Student: The target is a host cell division inhibitor Icd-like protein from Gammaproteobacteria, possibly a single domain of it: MYNWRLSTAVKLAQENFLSGIQIAFDRRTSRPYYIQFSTRCGDTAQLVTAHTQKEKRKIRDFSTRGAALRFLNSRFPGHDTLLSTDVKVVN

The starting binder is a nanobody: QVQLQESGGGLVQAGGSLRLSCAASGSSISNMAVGWYRQAPGKQRELVAVILGDLTRYADSVKGRFTISRDNAKNTVYLQMDSLRPEDTAVYYCNALSLSDSNAEYWGQGTQVTVSS

This is the structural model for those sequences.
């Protein structure tokens, strides 16, 4: 599982290297929704916050599914076919 | 740290061919999205071609004329440019984006391609 900043994920989407974008759910946190990506090469990644020091990047999380979906619609325009309608439960 | 060195640019007649090379040093580019962008005077830099693993993408303006390829043993990406047109005249830049947690991005210095009529 890789960790990507938004700019990396957007570039790979524009270059047509993504096969899917998914909202994931982890019940162990107070903000349980986060975003995962799949590449056409079979790799997986999750969205992290932007920071120059990679060790300070955190999973970009959301308190609701609706907040995550609004974020995706805003940041990945024209990529609706990549978006899953189902929430992936991780834990 | 990755260093990218472009070569193979030059002056060529319309209809001719050139092969650009992007040799990487410092680290392997096998897990990177590596590609070519170009910028003509007074225009914005645009994607030409990109390769990730076995997957390739081309700008519509170059499809069928340009071919991107990778030689992992030489840590090098190539752009074969055939049927060149004057509108292909630009500085061509190699770009590599790491899919690893670094999300590091690297650019070469650019190589001039000039296509005369």
């Amino acid at each position: 599982m890789y960790n990507w900043r938004l700019s990396t994920a957007v570039k790979l989407a524009q270059e047509n290297f993504l096969s899917g974008i998914q909202i994931a759910f982890d019940r162990r946190t107070s903000r349980p929704y986060y975003i995962q990506f799949s590449t056409r090469c079979g790799d997986t990644a999750q969205l992290v916050t932007a920071h120059t020091q990679k060790e300070k990047r955190k999973i970009r999380d959301f308190s609701t599914r609706g907040a995550a979906l609004r974020f995706l619609n805003s940041r990945f325009p024209g990529h609706d076919t990549l978006l899953s309608t189902d929430v992936k439960v991780v834990n | 740290q990755v260093q990218l060195q472009e070569s193979g640019g030059g002056l060529v007649q319309a209809g001719g061919s050139l092969r650009l090379s992007c040799a990487a040093s410092g680290s392997s580019i096998s897990n990177m999205a590596v590609g070519w962008y170009r910028q003509a005077p007074g225009k914005q830099r645009e994607l030409v071609a990109v390769i990730l693993g076995d997957l390739t993408r081309y700008a519509d303006s170059v499809k069928g004329r340009f071919t991107i390829s990778r030689d992992n043993a030489k840590n090098t990406v190539y752009l074969q440019m055939d049927s060149l047109r004057p509108e292909d005249t630009a500085v061509y830049y190699c770009n590599a984006l790491s899919l690893s947690d670094s999300n590091a991005e690297y650019w070469g210095q650019g190589t001039q391609v000039t296509v005369s009529s």

Where do they meet?

Tutor: The site on the target includes a strand from Tyr2 to Trp4, a helical face bearing Thr8, Lys11, Leu12 and Glu15, and loop residues such as Phe17, Arg40 and Cys41. Numbering is sequential along each chain and follows no antibody scheme. Every structure and binding outcome here is computed rather than measured.

Student: The first variant pairs L55V with S102N. In the binder's CDR2, Leu55 lies against target Phe17, Arg40 and Cys41, while in CDR3 the backbone of Ser102 hydrogen-bonds to target Arg57. What happens?

Tutor: It is a far poorer predicted binder, so the start remains the incumbent. Val55 keeps the same neighbours, but Asn102 loses the backbone bond, and binder Asp101 loses a bond to target Asn3. A disturbed CDR3 may be responsible, though the two mutations cannot be separated.

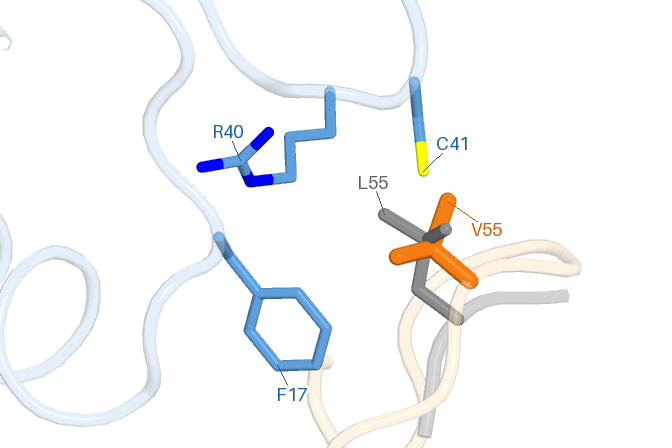
L55V is shown with target Phe17, Arg40 and Cys41, with the old side chain gray, the new one orange and target residues blue. Each close-up shows one of several predicted models, with close polar atoms joined by dashes; the discussion ignores those that don't recur across predictions.

Student: What about I51L with L52M? Binder Ile51 only grazes target Phe17, whereas Leu52 rests on Phe17 and Cys41.

Tutor: The pair is predicted to be neutral and is not kept. Both positions retain their contacts, although binder Leu99 slips off target Trp4. Flexible, nonpolar methionine seems a passable substitute for leucine here.

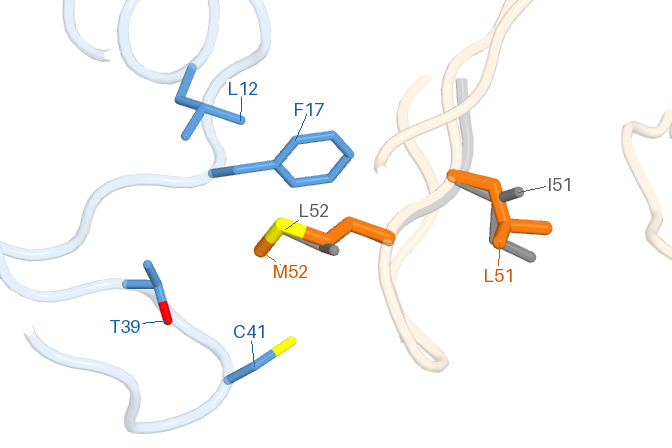
I51L and L52M appear with target Leu12, Phe17, Thr39 and Cys41.

Student: Next come L99Y and N103H. Binder Leu99 touches target Trp4 and Leu12, and its backbone bonds to Trp4. Binder Asn103 bonds to the target backbone at Asn3 and Arg5 and contacts Trp4 and Thr8.

Tutor: By the model, this variant is far less likely to bind. It has no reliable placement on the target, so its contacts cannot be read. Either ring might crowd this closely fitted stretch.

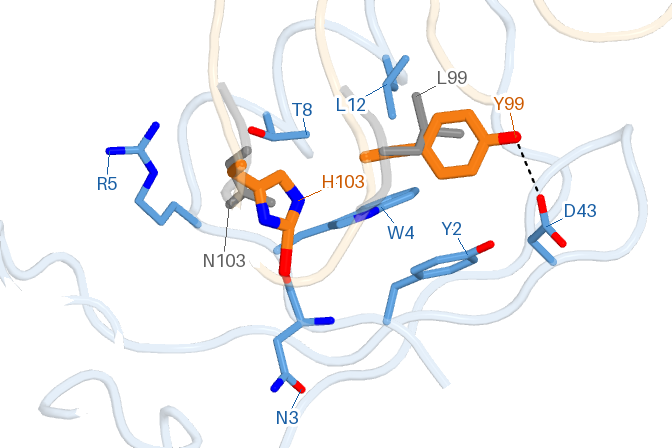
L99Y and N103H are drawn with target Tyr2, Asn3, Trp4, Arg5, Thr8 and Leu12.

Student: And V50M with D101Q? Binder Val50 sits against target Glu15 and Phe17, and binder Asp101 hydrogen-bonds to target Asn3 and, through its backbone, Arg57.

Tutor: Together they are predicted to be strongly deleterious. No dependable arrangement of the complex emerges. Both side chains grow longer, which may spoil the fit at either position.

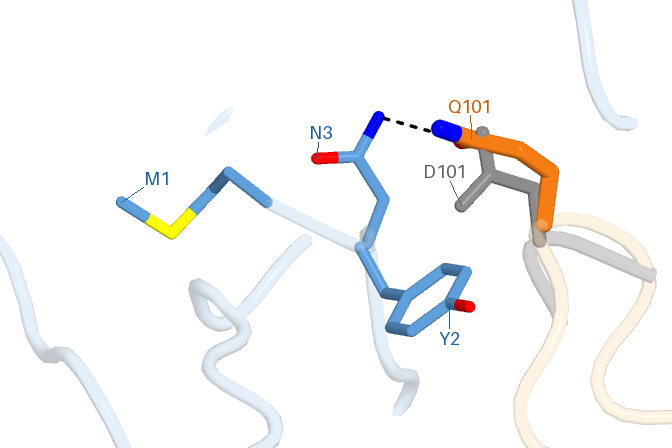
D101Q is shown beside target Met1, Tyr2 and Asn3.

Student: How does L52I fare alone, changing the leucine that meets target Phe17 and Cys41?

Tutor: It gives a much poorer predicted binder. The model cannot place it with confidence. Isoleucine branches nearer the backbone than leucine or methionine, which might be awkward in these surroundings, but there are no contacts to confirm that.

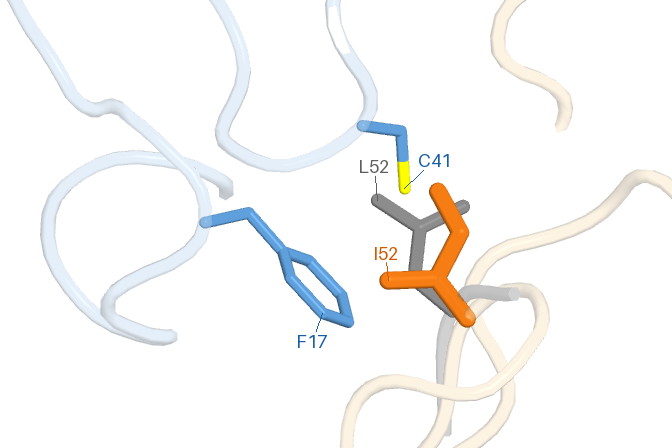
L52I appears beside target Phe17 and Cys41.

Student: N103Q lengthens the binder amide that bonds to the target backbone at Asn3 and Arg5. What follows?

Tutor: The mutation is predicted to be deleterious. Gln103 keeps those bonds and adds one to target Thr8, but binder Leu97 and Leu99 lose contact with target Leu12 and Trp4 respectively, and binder Asp101 loses a bond to Asn3. The extra length probably displaces the neighbouring loop residues.

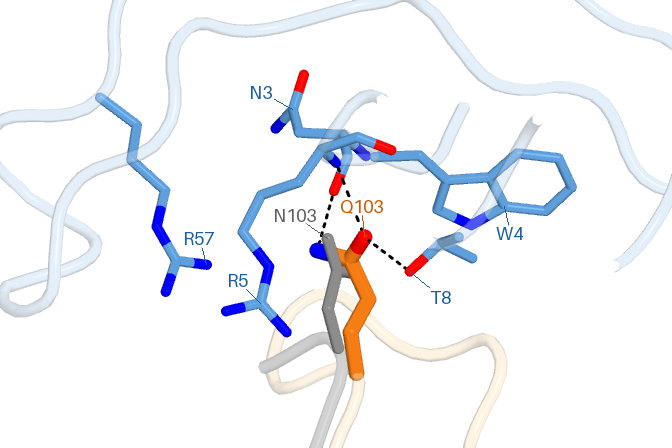
N103Q is drawn with target Asn3, Trp4, Arg5, Thr8 and Arg57.

Student: What about V50I, at the valine touching target Glu15 and Phe17?

Tutor: Binding becomes less likely, by the model. Ile50 touches both residues, yet binder Tyr37 loses its hydrogen bond to Glu15, and binder Leu97 and Leu99 again lose some packing. Added bulk may push the target helix out of position.

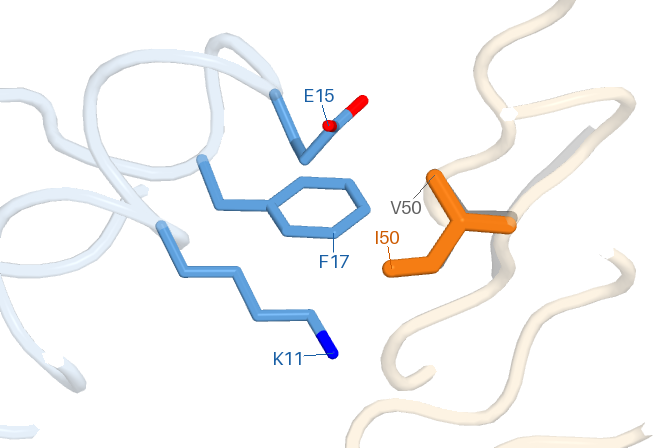
V50I is shown with target Lys11, Glu15 and Phe17.

Student: S102G removes the side chain from the serine whose backbone bonds to target Arg57. Does that matter?

Tutor: The result is a poorer predicted binder. Gly102 keeps the bond and new contacts form nearby, but binder Asp101 loses its packing against target Asn3 and its own bond to target Arg57. Glycine may leave the loop too flexible.

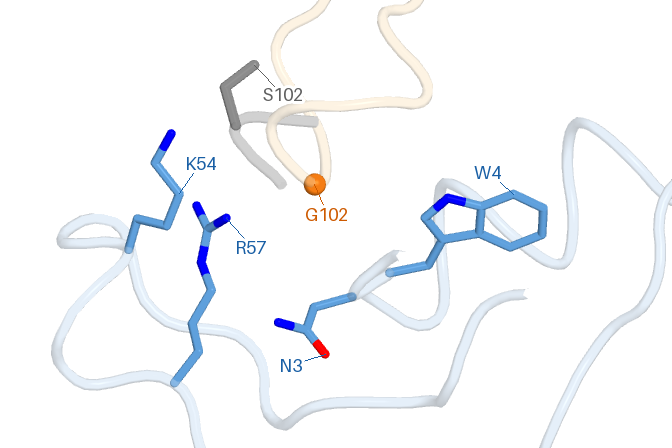
S102G appears with target Asn3, Trp4, Lys54 and Arg57.

Student: Now take L55I with L99I. The first leucine contacts target Phe17, Arg40 and Cys41, and the second Trp4 and Leu12.

Tutor: This pair is predicted to be beneficial and becomes the incumbent. Ile55 keeps its partners. Ile99 lies against target Tyr2 and Leu12 while preserving the backbone bond to Trp4, and binder Asn103 gains a bond to target Thr8. Reshaping nonpolar side chains without enlarging them may refine the fit, though neither mutation can take sole credit.

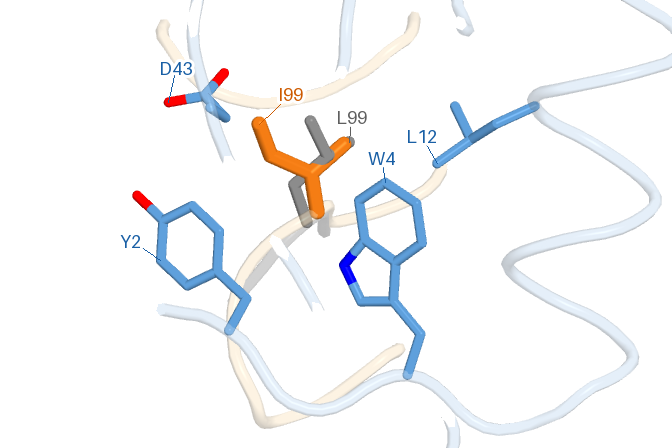
L99I is drawn with target Tyr2, Trp4, Leu12 and Asp43.

Student: On that background, N95M replaces a binder asparagine that hydrogen-bonds to target Lys11. What is the effect?

Tutor: The variant is less likely to bind, by the model. Met95 only brushes target Lys11 and Glu15, and the salt bridge from binder Glu105 to Lys11 also disappears. The lysine's charged tip appears to need polar partners.

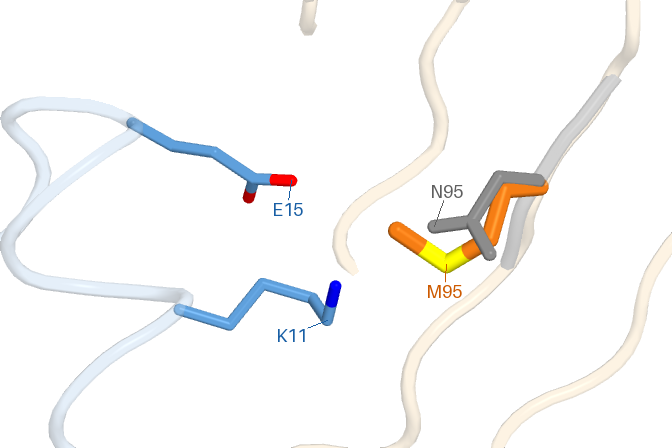
N95M is shown beside target Lys11 and Glu15.

Student: And L97T with S100T? Binder Leu97 spans target Thr8, Lys11 and Leu12, while binder Ser100 hardly reaches target Tyr2, Asn3 and Trp4.

Tutor: The predicted effect is deleterious. Thr97 bonds to Lys11 but gives up Thr8 and Leu12, Thr100 settles against Tyr2, and binder Asn103 loses its Thr8 bond. The new contacts probably cannot replace leucine's broad coverage of the helix.

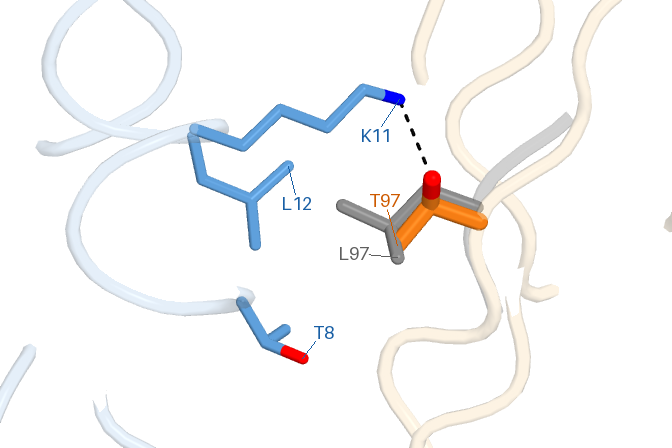
L97T appears with target Thr8, Lys11 and Leu12.

Student: Next are G53V and I55Y. Binder Gly53 skims target Cys41, and Ile55 meets target Phe17, Arg40 and Cys41.

Tutor: They make a poorer predicted binder than the incumbent. Val53 gains packing against Cys41, but Tyr55 loses it, and binder Asn95 no longer bonds to target Lys11. The bulkier CDR2 may shift how the nanobody sits.

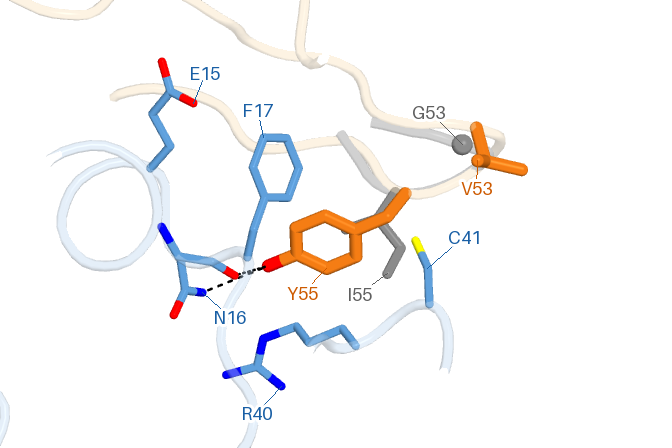
G53V and I55Y are drawn with target Glu15, Asn16, Phe17, Arg40 and Cys41.

Student: What if V50A accompanies L52I? Binder Val50 touches target Glu15 and Phe17, and Leu52 touches Phe17 and Cys41.

Tutor: That combination is predicted to be deleterious. Both positions keep their partners, so isoleucine can be accommodated at 52 in this setting, but the bond from binder Asn95 to target Lys11 is lost. The local contacts do not explain the decline.

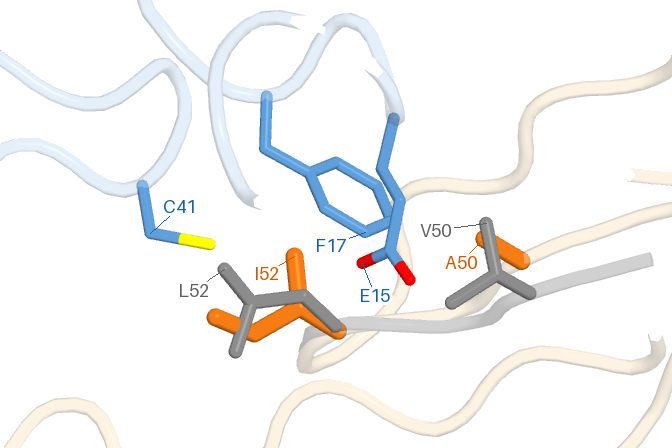
V50A and L52I are shown with target Glu15, Phe17 and Cys41.

Student: In CDR1, A33P changes an alanine resting on target Phe17. How does it do?

Tutor: By the model, it is more likely to bind, and it becomes the incumbent. Pro33 reaches target Leu12 as well as Phe17, while binder Leu97 releases Leu12. Binder Ser100 meets target Tyr2, and binder Asp101 trades bonds to target Asn3 and Arg57 for a salt bridge with Lys54. Proline's compact ring plausibly fills out the nonpolar patch.

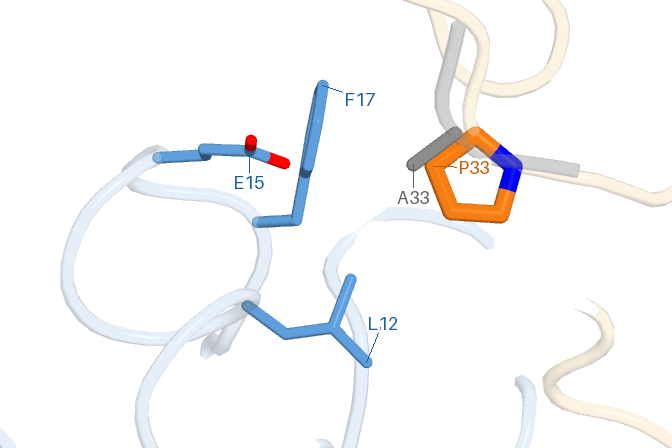
A33P appears beside target Leu12, Glu15 and Phe17.

Student: What does P33R do, replacing that proline against target Leu12 and Phe17?

Tutor: It is predicted to be neutral, so proline stays. Arg33 forms a salt bridge with target Glu15 but approaches the positive Lys11, and binder Tyr37 and Asn95 lose their bonds to those two residues. The gains and costs seem to cancel.

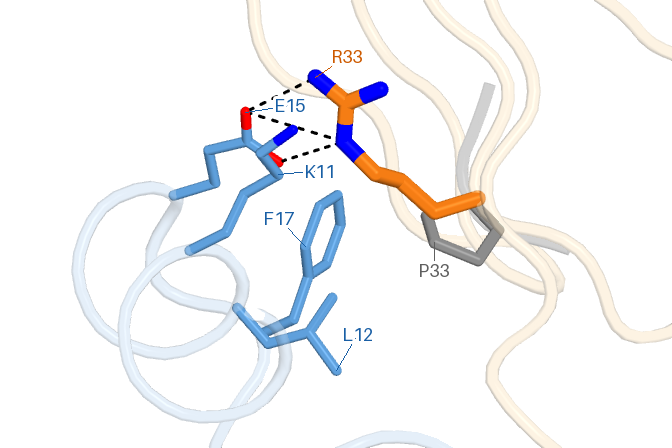
P33R is drawn with target Lys11, Leu12, Glu15 and Phe17.

Student: And P33L with D101L? These replace the same proline and the aspartate paired with target Lys54.

Tutor: Binding is far less likely, by the model. The variant finds no convincing position on the target. Leucine cannot form the salt bridge at 101 and may fit badly at 33, but either explanation is an inference.

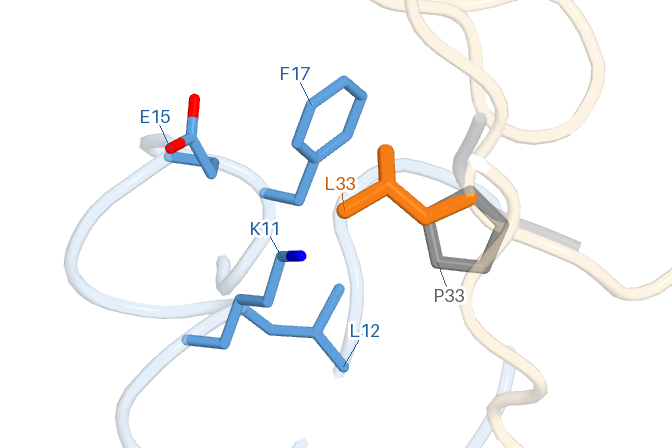
P33L is shown with target Lys11, Leu12, Glu15 and Phe17.

Student: What about V50N with R57N? Binder Val50 contacts target Glu15 and Phe17, and the binder's own Arg57 leans on Glu15.

Tutor: This is a better predicted binder and takes over as incumbent. Asn50 stays against Phe17 and bonds to the Glu15 backbone. Asn57 bonds to the target backbone at Glu15 and Asn16, and to the Asn16 and Arg40 side chains. Short amides seem to suit this polar edge, and removing a positive charge near Arg40 may help, though the two contributions are not isolated.

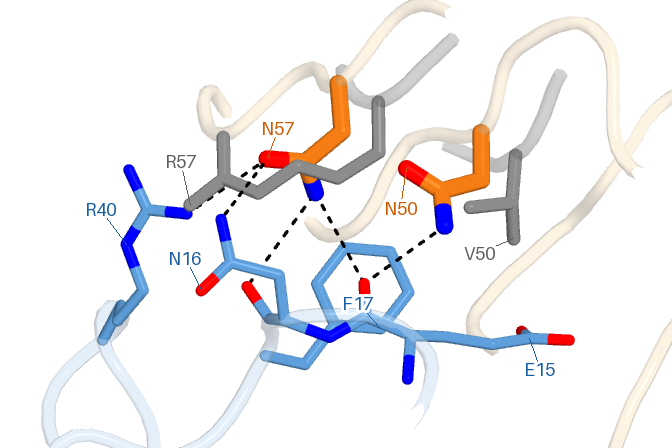
V50N and R57N appear with target Glu15, Asn16, Phe17 and Arg40.

Student: Which design is best overall?

Tutor: That one, carrying A33P, V50N, L55I, R57N and L99I. It is a far better predicted binder than the start, with a confidently modelled interface. Its sequence is: QVQLQESGGGLVQAGGSLRLSCAASGSSISNMPVGWYRQAPGKQRELVANILGDITNYADSVKGRFTISRDNAKNTVYLQMDSLRPEDTAVYYCNALSISDSNAEYWGQGTQVTVSS

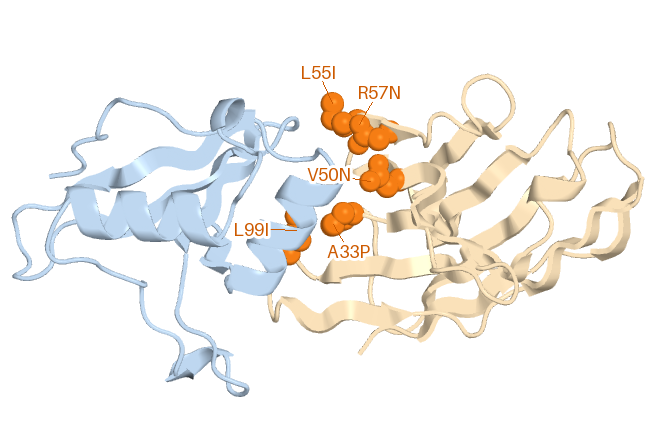
The final complex has the target pale blue and the binder pale orange, with side chains that differ from the start as orange spheres.

Student: So what does this target want from a binder?

Tutor: The predictions favor modestly sized nonpolar side chains over its hydrophobic surfaces. Binder Pro33, Leu52 and Ile55 surround target Phe17, while binder Leu97 and Ile99 together cover target Leu12 and Trp4.

Around these, they favor well-placed polar groups. Binder Asn50 and Asn57 bond to the target backbone around Glu15, and binder Asn103 does so at Asn3 and Arg5. Binder Tyr37, Asn95 and Glu105 engage target Lys11, with Tyr37 also holding Glu15. Binder Asp101 pairs with target Lys54, and the neighbouring position 102 fares best as serine.

The predictions argue against extra nonpolar bulk at binder position 50, a longer amide at 103, glycine at 102 and depriving target Lys11 of polar partners. Aromatic rings at binder positions 55, 99 and 103 also look unpromising, though they appear only in paired mutations. Throughout, a new contact is worth weighing against those it disturbs elsewhere.